A leucine flanked by aspartates marks this site on the carrier domain-containing protein from Streptosporangiaceae, placing a hydrophobic side chain right beside negative charge. The binder is a nanobody (VHH). Every structure here is predicted, and every binding outcome is inferred from those predictions, with nothing measured.

Target sequence: MGSVTTLTDQVREIWEEVLGISPIDDNDDIFDLGGHSLTITQIIARMRKRLDIEVSLDDFFDNPTIAGIVESLGDD

Starting nanobody: DVQLVESGGGLVQPGGSLRLSCAASGRTSSLETMGWFRQAPGKEREFIGAIRLDSGRTYYALSEYGRFTISRDNSKNTLYLQMNSLRPEDTAVYYCAASLRRRIRNAGYYDYWGQGTLVTVSS

Co-folded model of the target and the binder:
Amino acid sequence: MGSVTTLTDQVREIWEEVLGISPIDDNDDIFDLGGHSLTITQIIARMRKRLDIEVSLDDFFDNPTIAGIVESLGDD
Amino acid sequence: DVQLVESGGGLVQPGGSLRLSCAASGRTSSLETMGWFRQAPGKEREFIGAIRLDSGRTYYALSEYGRFTISRDNSKNTLYLQMNSLRPEDTAVYYCAASLRRRIRNAGYYDYWGQGTLVTVSS
């Protein structure tokens, strides 16, 4: 049975692919998960390529969780 | 000041199951994370999964998703790794590790290590 895939689900999938771990909670801090500038850059690139979403490194420092990133995009 | 002792390794047939134990003793109240790693001959130590001790939340390497389960017995300071559907490629020395920090994935973040327990998957 299929379900509707939300933006949060799509972002979580990208984080899980880049970080190589699952499950990731929407409120997990990326730096606690072992993230660093290179992994964050990979996430940004995949969000741009797959989701057509522009997110900067500063956005990640300000919003270091899936929930925070998705919320920051709400007016985009 | 923290001692970790793994047990439960041994020989098991492909498709079989095995449960590893890791007994923690000493100054365990400061630990924030425990995890399991493995190392096959000639390979780098590989992350299997981790648990955050304050919440009980578990995380797994994607390569092992669905086959391995981490759990703990709070009354005995014991961490478990349940391994199912074992394959010859799972043959390795399995290590328990513990950290004073919340970081989970990289072996370099772990402050304490057990001696390892050998798991051999072969007919």
């Amino acid at each position: 049975m299929g379900s509707v895939t939300t933006l949060t689900d799509q972002v979580r999938e990208i984080w899980e692919e880049v970080l190589g771990i699952s499950p990731i909670d929407d409120n997990d801090d990326i730096f606690d998960l072992g993230g660093h500038s290179l992994t964050i850059t990979q996430i940004i690139a995949r969000m741009r390529k797959r989701l057509d979403i522009e997110v900067s490194l500063d956005d990640f420092f300000d919003n270091p969780t899936i929930a925070g990133i998705v919320e920051s995009l709400g007016d985009d | 000041d923290v001692q970790l002792v793994e047990s439960g390794g041994g020989l098991v047939q492909p498709g079989g199951s095995l449960r590893l134990s890791c007994a923690a003793s000493g100054r365990t109240s400061s630990l924030e994370t425990m995890g399991w790693f493995r190392q096959a001959p000639g390979k780098e130590r590989e992350f299997i999964g981790a648990i955050r001790l304050d919440s009980g939340r578990t995380y797994y390497a994607l390569s092992e998703y669905g086959r391995f389960t981490i759990s703990r017995d709070n009354s005995k300071n014991t961490l478990y790794l349940q391994m199912n559907s074992l394959r010859p490629e799972d043959t390795a020395v399995y290590y328990c590790a513990a950290s004073l920090r919340r970081r989970i994935r990289n072996a370099g973040y772990y402050d304490y290590w057990g001696q390892g327990t050998l798991v051999t998957v072969s007919s």

Numbering is sequential along each chain and follows no antibody scheme. In the starting model, the target's leucine, L33, lies against binder Y59 and I104. In CDR2, R52 and Y59 engage target D28, while R57 pairs with D25. In CDR3, R102 pairs with target D32 and R105 rests on L19 and I21. Framework residues F47, Y60 and L62 meet the target loop from G20 to S22. Each design is built on and compared with the best so far, called the working design.

## Design 1: Y59N+R102H+R105M

With Y59N+R102H+R105M, computed binding goes down. The original side chains supply a hydrogen bond to target D28, a salt bridge to D32 and a hydrogen bond to the L19 backbone, respectively. The variant cannot be placed reliably on the target, so its contacts are unknown and no single substitution can be blamed.

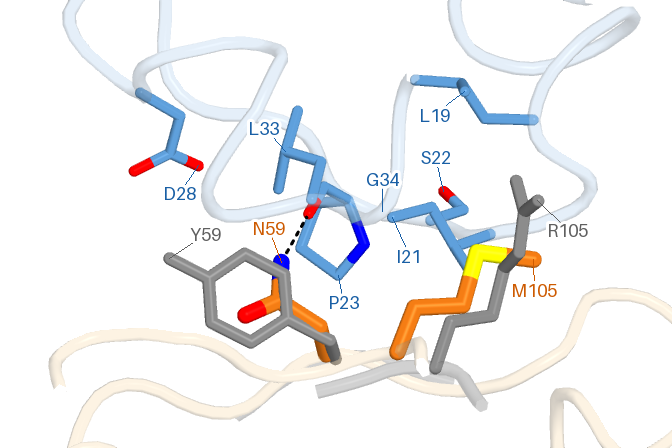
R105M and Y59N near target L19, I21, D28 and L33, with old side chains gray, new ones orange and target residues blue. In every panel, a dashed line is a polar contact in that particular model; the description keeps to bonds found in a majority of the models.

## Design 2: Y59R

Y59R alone sends computed binding sharply down. Tyrosine hydrogen-bonds to target D28 while lying against L33. Arginine might seem a natural partner for the aspartate, but it yields no dependable model of the complex, suggesting that positive charge cannot replace a ring beside the leucine.

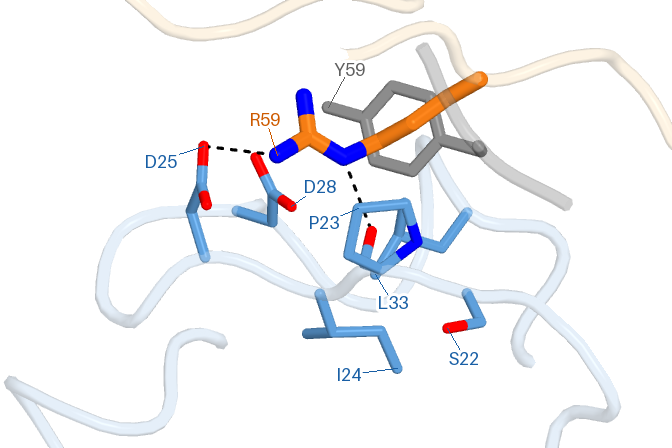
Y59R with target P23, D25, D28 and L33.

## Design 3: Y59H

Computed binding goes down with Y59H. Histidine keeps a ring, but a smaller and more polar one that may cover target L33 less well than tyrosine does. The docking is too uncertain to confirm this.

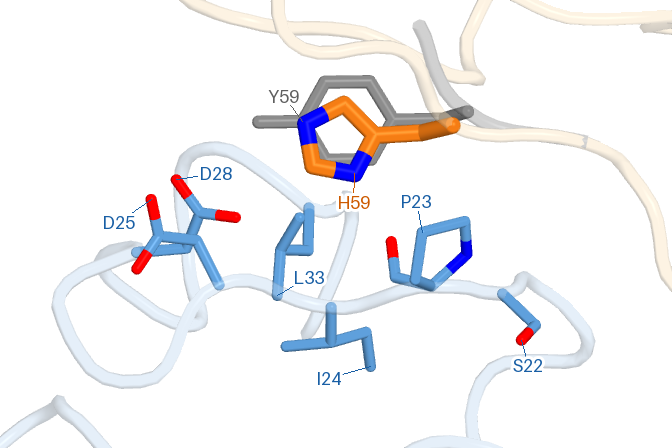
Y59H beside target P23, D25, D28 and L33.

## Design 4: R57Y

R57Y leaves computed binding about the same. The salt bridge to target D25 disappears, but tyrosine lies against P23 and D25 and hydrogen-bonds to their backbones. The exchange appears roughly even, and the working design keeps R57.

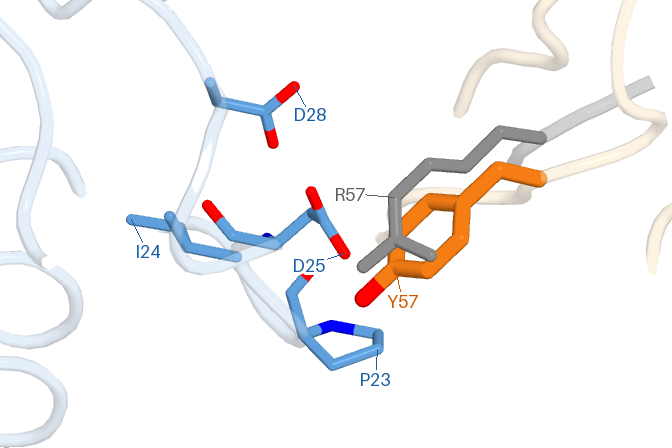
R57Y with target P23, I24, D25 and D28.

## Design 5: R102K

After R102K, computed binding holds steady. Arginine forms a salt bridge with target D32, which the shorter lysine only grazes. Binder Y109 gains contact with target G34, perhaps offsetting the loss. The substitution is not kept.

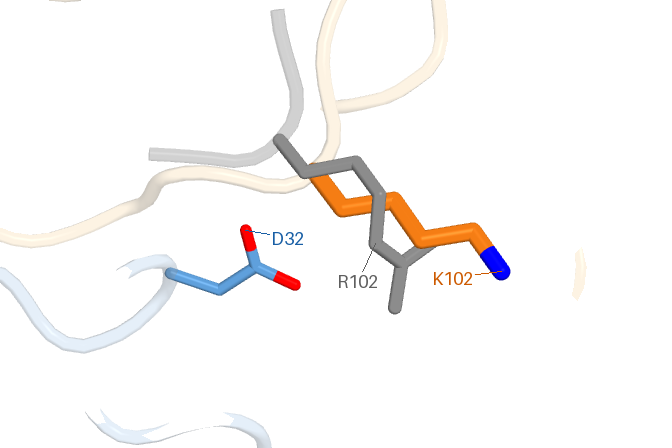
R102K next to target D32.

## Design 6: T58G+R103V+R105Y

T58G+R103V+R105Y makes little difference to computed binding. Binder positions 58 and 103 stay at the fringe of the interface. Y105 gives up arginine's hold on target L19 and sits against I21 and G34. Elsewhere, binder Y59 gains contact with target I21 as F47 loses it, and R102 lets go of target D32. Gains and losses may cancel, and the starting nanobody remains the working design.

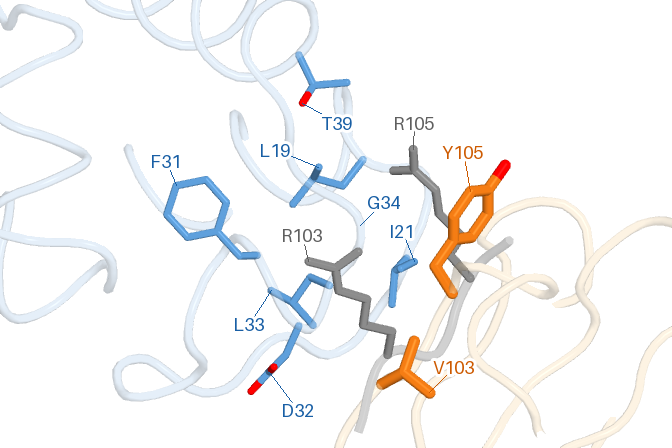
R105Y and R103V among target L19, I21, F31, D32 and G34.

## Design 7: R57P+Y59A+R105N

Computed binding falls steeply with R57P+Y59A+R105N. The side chains that meet target D25, D28, L33 and L19 all change at once, and no trustworthy complex emerges. Losing the ring at 59 is a plausible cause, though proline could also distort CDR2.

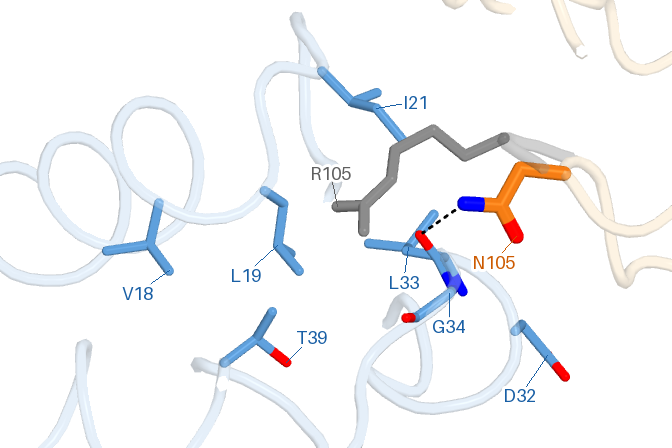
R105N near target L19, I21, L33 and G34.

## Design 8: R52Y+I104N+R105D

R52Y+I104N+R105D takes computed binding far down. The variant has no reliable placement, so only chemistry offers an explanation. It removes the charge paired with target D28, makes a hydrophobic neighbor of L33 polar, and brings an aspartate toward an already acidic surface. Any of these could contribute.

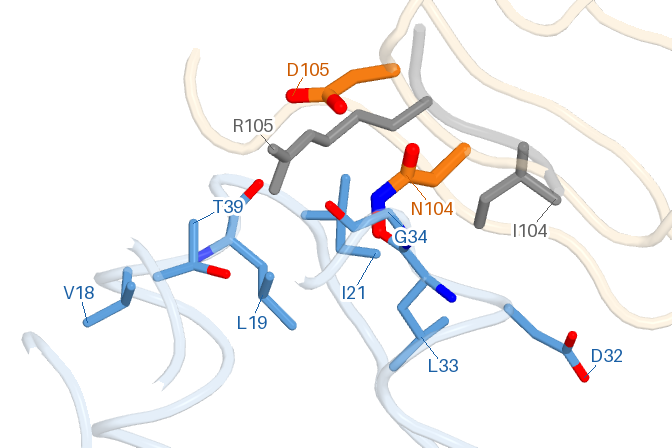
R105D and I104N with target L19, I21, D32 and L33.

## Design 9: R103N

With R103N, computed binding goes up by a wide margin. Arginine only brushes target F31 and D32, and asparagine only brushes D32, so the contacts do not explain the gain. One possibility is that asparagine favors a CDR3 shape that suits its neighbors, R102 and I104. This becomes the working design.

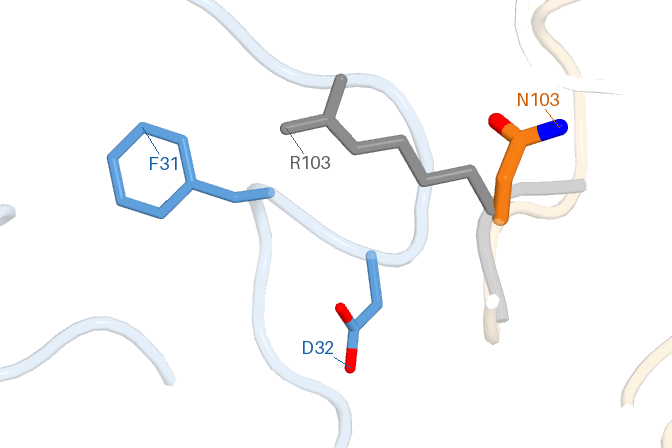
R103N beside target F31 and D32.

## Design 10: Y59F+R101G

Adding Y59F+R101G moves computed binding up. Phenylalanine stays against target L33 but lacks the hydroxyl that bonds to D28, which now forms a salt bridge with binder R57. Together with the earlier variants at 59, this suggests that the hydrophobic ring matters more than the hydroxyl. Binder position 101 has no lasting target contact before or after, though glycine could alter the loop. Neither substitution can be credited alone, and both join the working design.

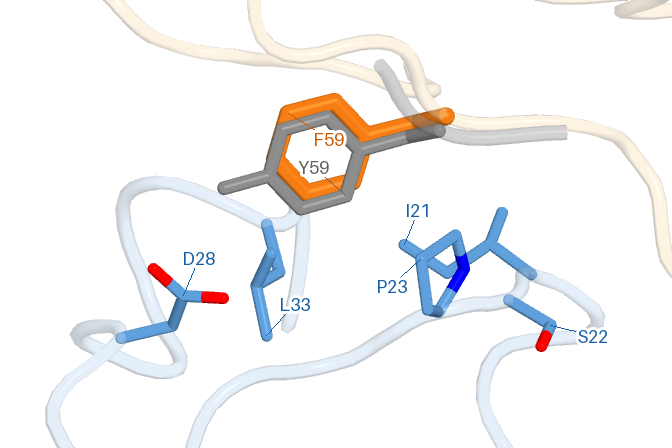
Y59F with target I21, P23, D28 and L33.

## Design 11: R52Q+R57S

R52Q+R57S brings computed binding down heavily. Serine loses the salt bridges that R57 makes with target D25 and D28. R52 by now only skims target D28 and D32, and glutamine skims D32 alone. Binder F59 gains contact with D28, but that is apparently a poor replacement for positive charge facing the aspartates.

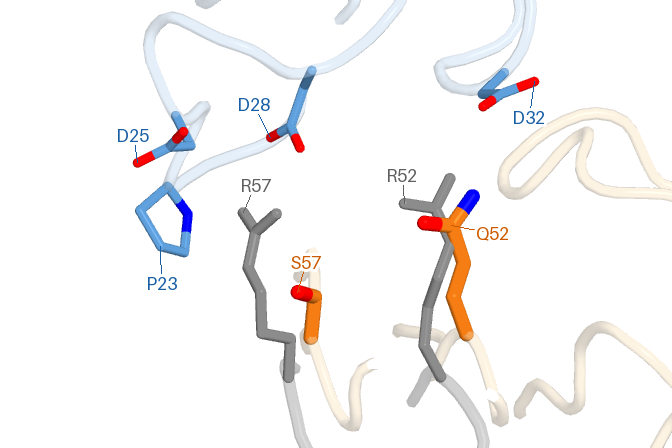
R57S and R52Q near target P23, D25, D28 and D32.

## Design 12: I104L

Computed binding drops with I104L. Like isoleucine, leucine rests on target L33 and shares a backbone hydrogen bond with D32. The visible difference is that binder N106 no longer sits against target G34. Moving the side-chain branch may nudge the loop, but the contacts give no firm explanation.

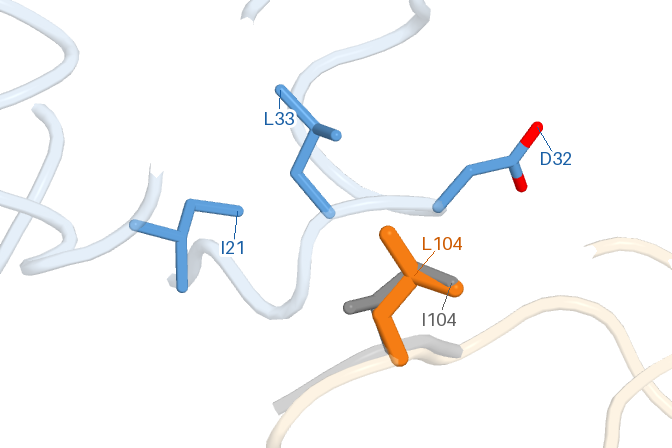
I104L alongside target I21, D32 and L33.

## Design 13: R52F

On its own, R52F drives computed binding far down. Arginine's light contact with target D28 and D32 becomes a light contact with D32 only, and binder N106 again leaves target G34. Such small changes hardly account for the result. Arginine may help through longer-range attraction to the acidic patch, which phenylalanine cannot offer.

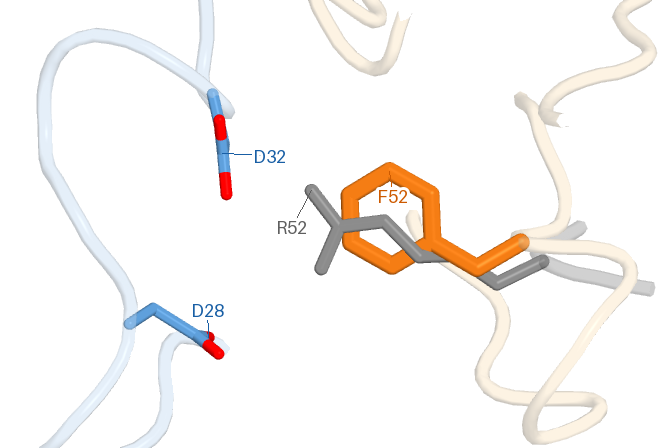
R52F with target D28 and D32.

## Design 14: R57I+F59P+R102K

Under R57I+F59P+R102K, computed binding plunges. Gone are the arginine that bridges target D25 and D28 and the aromatic ring on L33, and the complex can no longer be modelled with confidence. Since R102K alone is neutral in the starting nanobody, the CDR2 substitutions are the likelier causes.

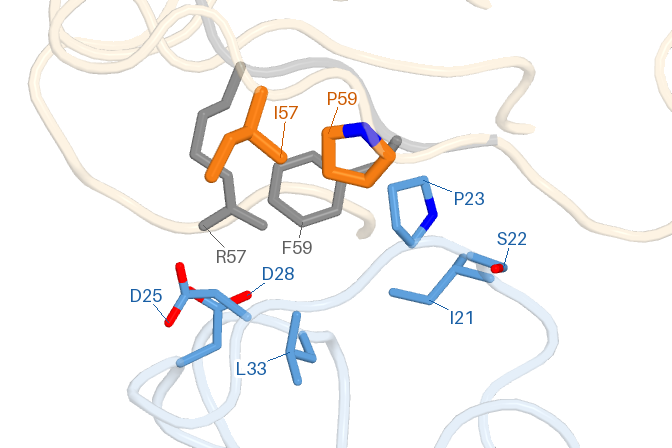
R57I and F59P among target P23, D25, D28 and L33.

## Design 15: R57N

R57N pulls computed binding down a long way. The short, neutral asparagine keeps no stable contact with the target, so the salt bridges to D25 and D28 vanish, although binder F59 settles against D28. Tyrosine may be tolerated here in design 4 because it makes replacement contacts, and because Y59 is still there to bond with D28.

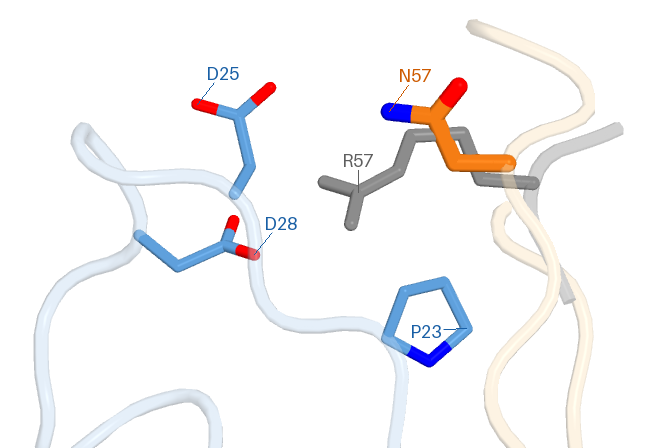
R57N beside target P23, D25 and D28.

## Design 16: T33L+I104L+R105I

Computed binding rises with T33L+I104L+R105I. Binder position 33, in CDR1, has no persistent target contact in either form, and L104 keeps isoleucine's contacts. I105 gives up target L19 but stays against I21 and G34, a nonpolar surface that plausibly suits it. Binder R52 gains a hydrogen bond to the target D32 backbone, while N106 loses its packing against G34. Because I104L alone is unfavorable, the gain presumably depends on one or both of its companions. All three enter the working design.

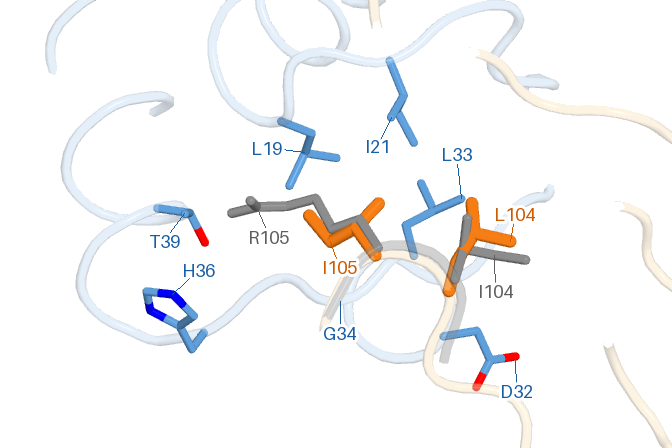
R105I and I104L with target L19, I21, D32, L33 and G34.

## The resulting nanobody

The best design overall is design 16, which carries T33L+Y59F+R101G+R103N+I104L+R105I. Its computed binding is far above that of the start, and its interface is predicted with confidence.

Final sequence: DVQLVESGGGLVQPGGSLRLSCAASGRTSSLELMGWFRQAPGKEREFIGAIRLDSGRTFYALSEYGRFTISRDNSKNTLYLQMNSLRPEDTAVYYCAASLGRNLINAGYYDYWGQGTLVTVSS

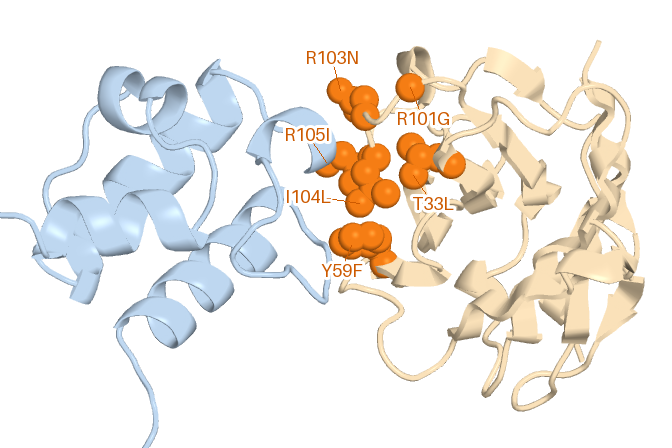
The whole final complex, with the target pale blue, the binder pale orange and side chains that differ from the start as orange spheres.

## What the target wants

The predictions favor hydrophobic cover over target L33, I21 and G34, with positive charge facing D25, D28 and D32. The cover comes from phenylalanine or tyrosine at binder position 59 and aliphatic side chains at 104 and 105, though leucine at 104 is favored only alongside T33L+R105I. The charge comes from arginines at 52, 57 and 102, with lysine tolerated at 102 in the starting nanobody. Asparagine is strongly preferred to arginine at 103, despite making little contact.

The final model also retains binder F47 against target I21, and backbone hydrogen bonds from binder Y60, L62 and L104 to target S22, G20 and D32, respectively. The framework positions among these are untested by substitution.

The predictions argue against arginine or histidine at 59, phenylalanine at 52 and short neutral side chains at 57. Proline in CDR2 and aspartate at 105 also look risky, although they appear only in combinations. Positive charge seems to pay where it faces the aspartates, while the arginines at 101, 103 and 105 can all be replaced.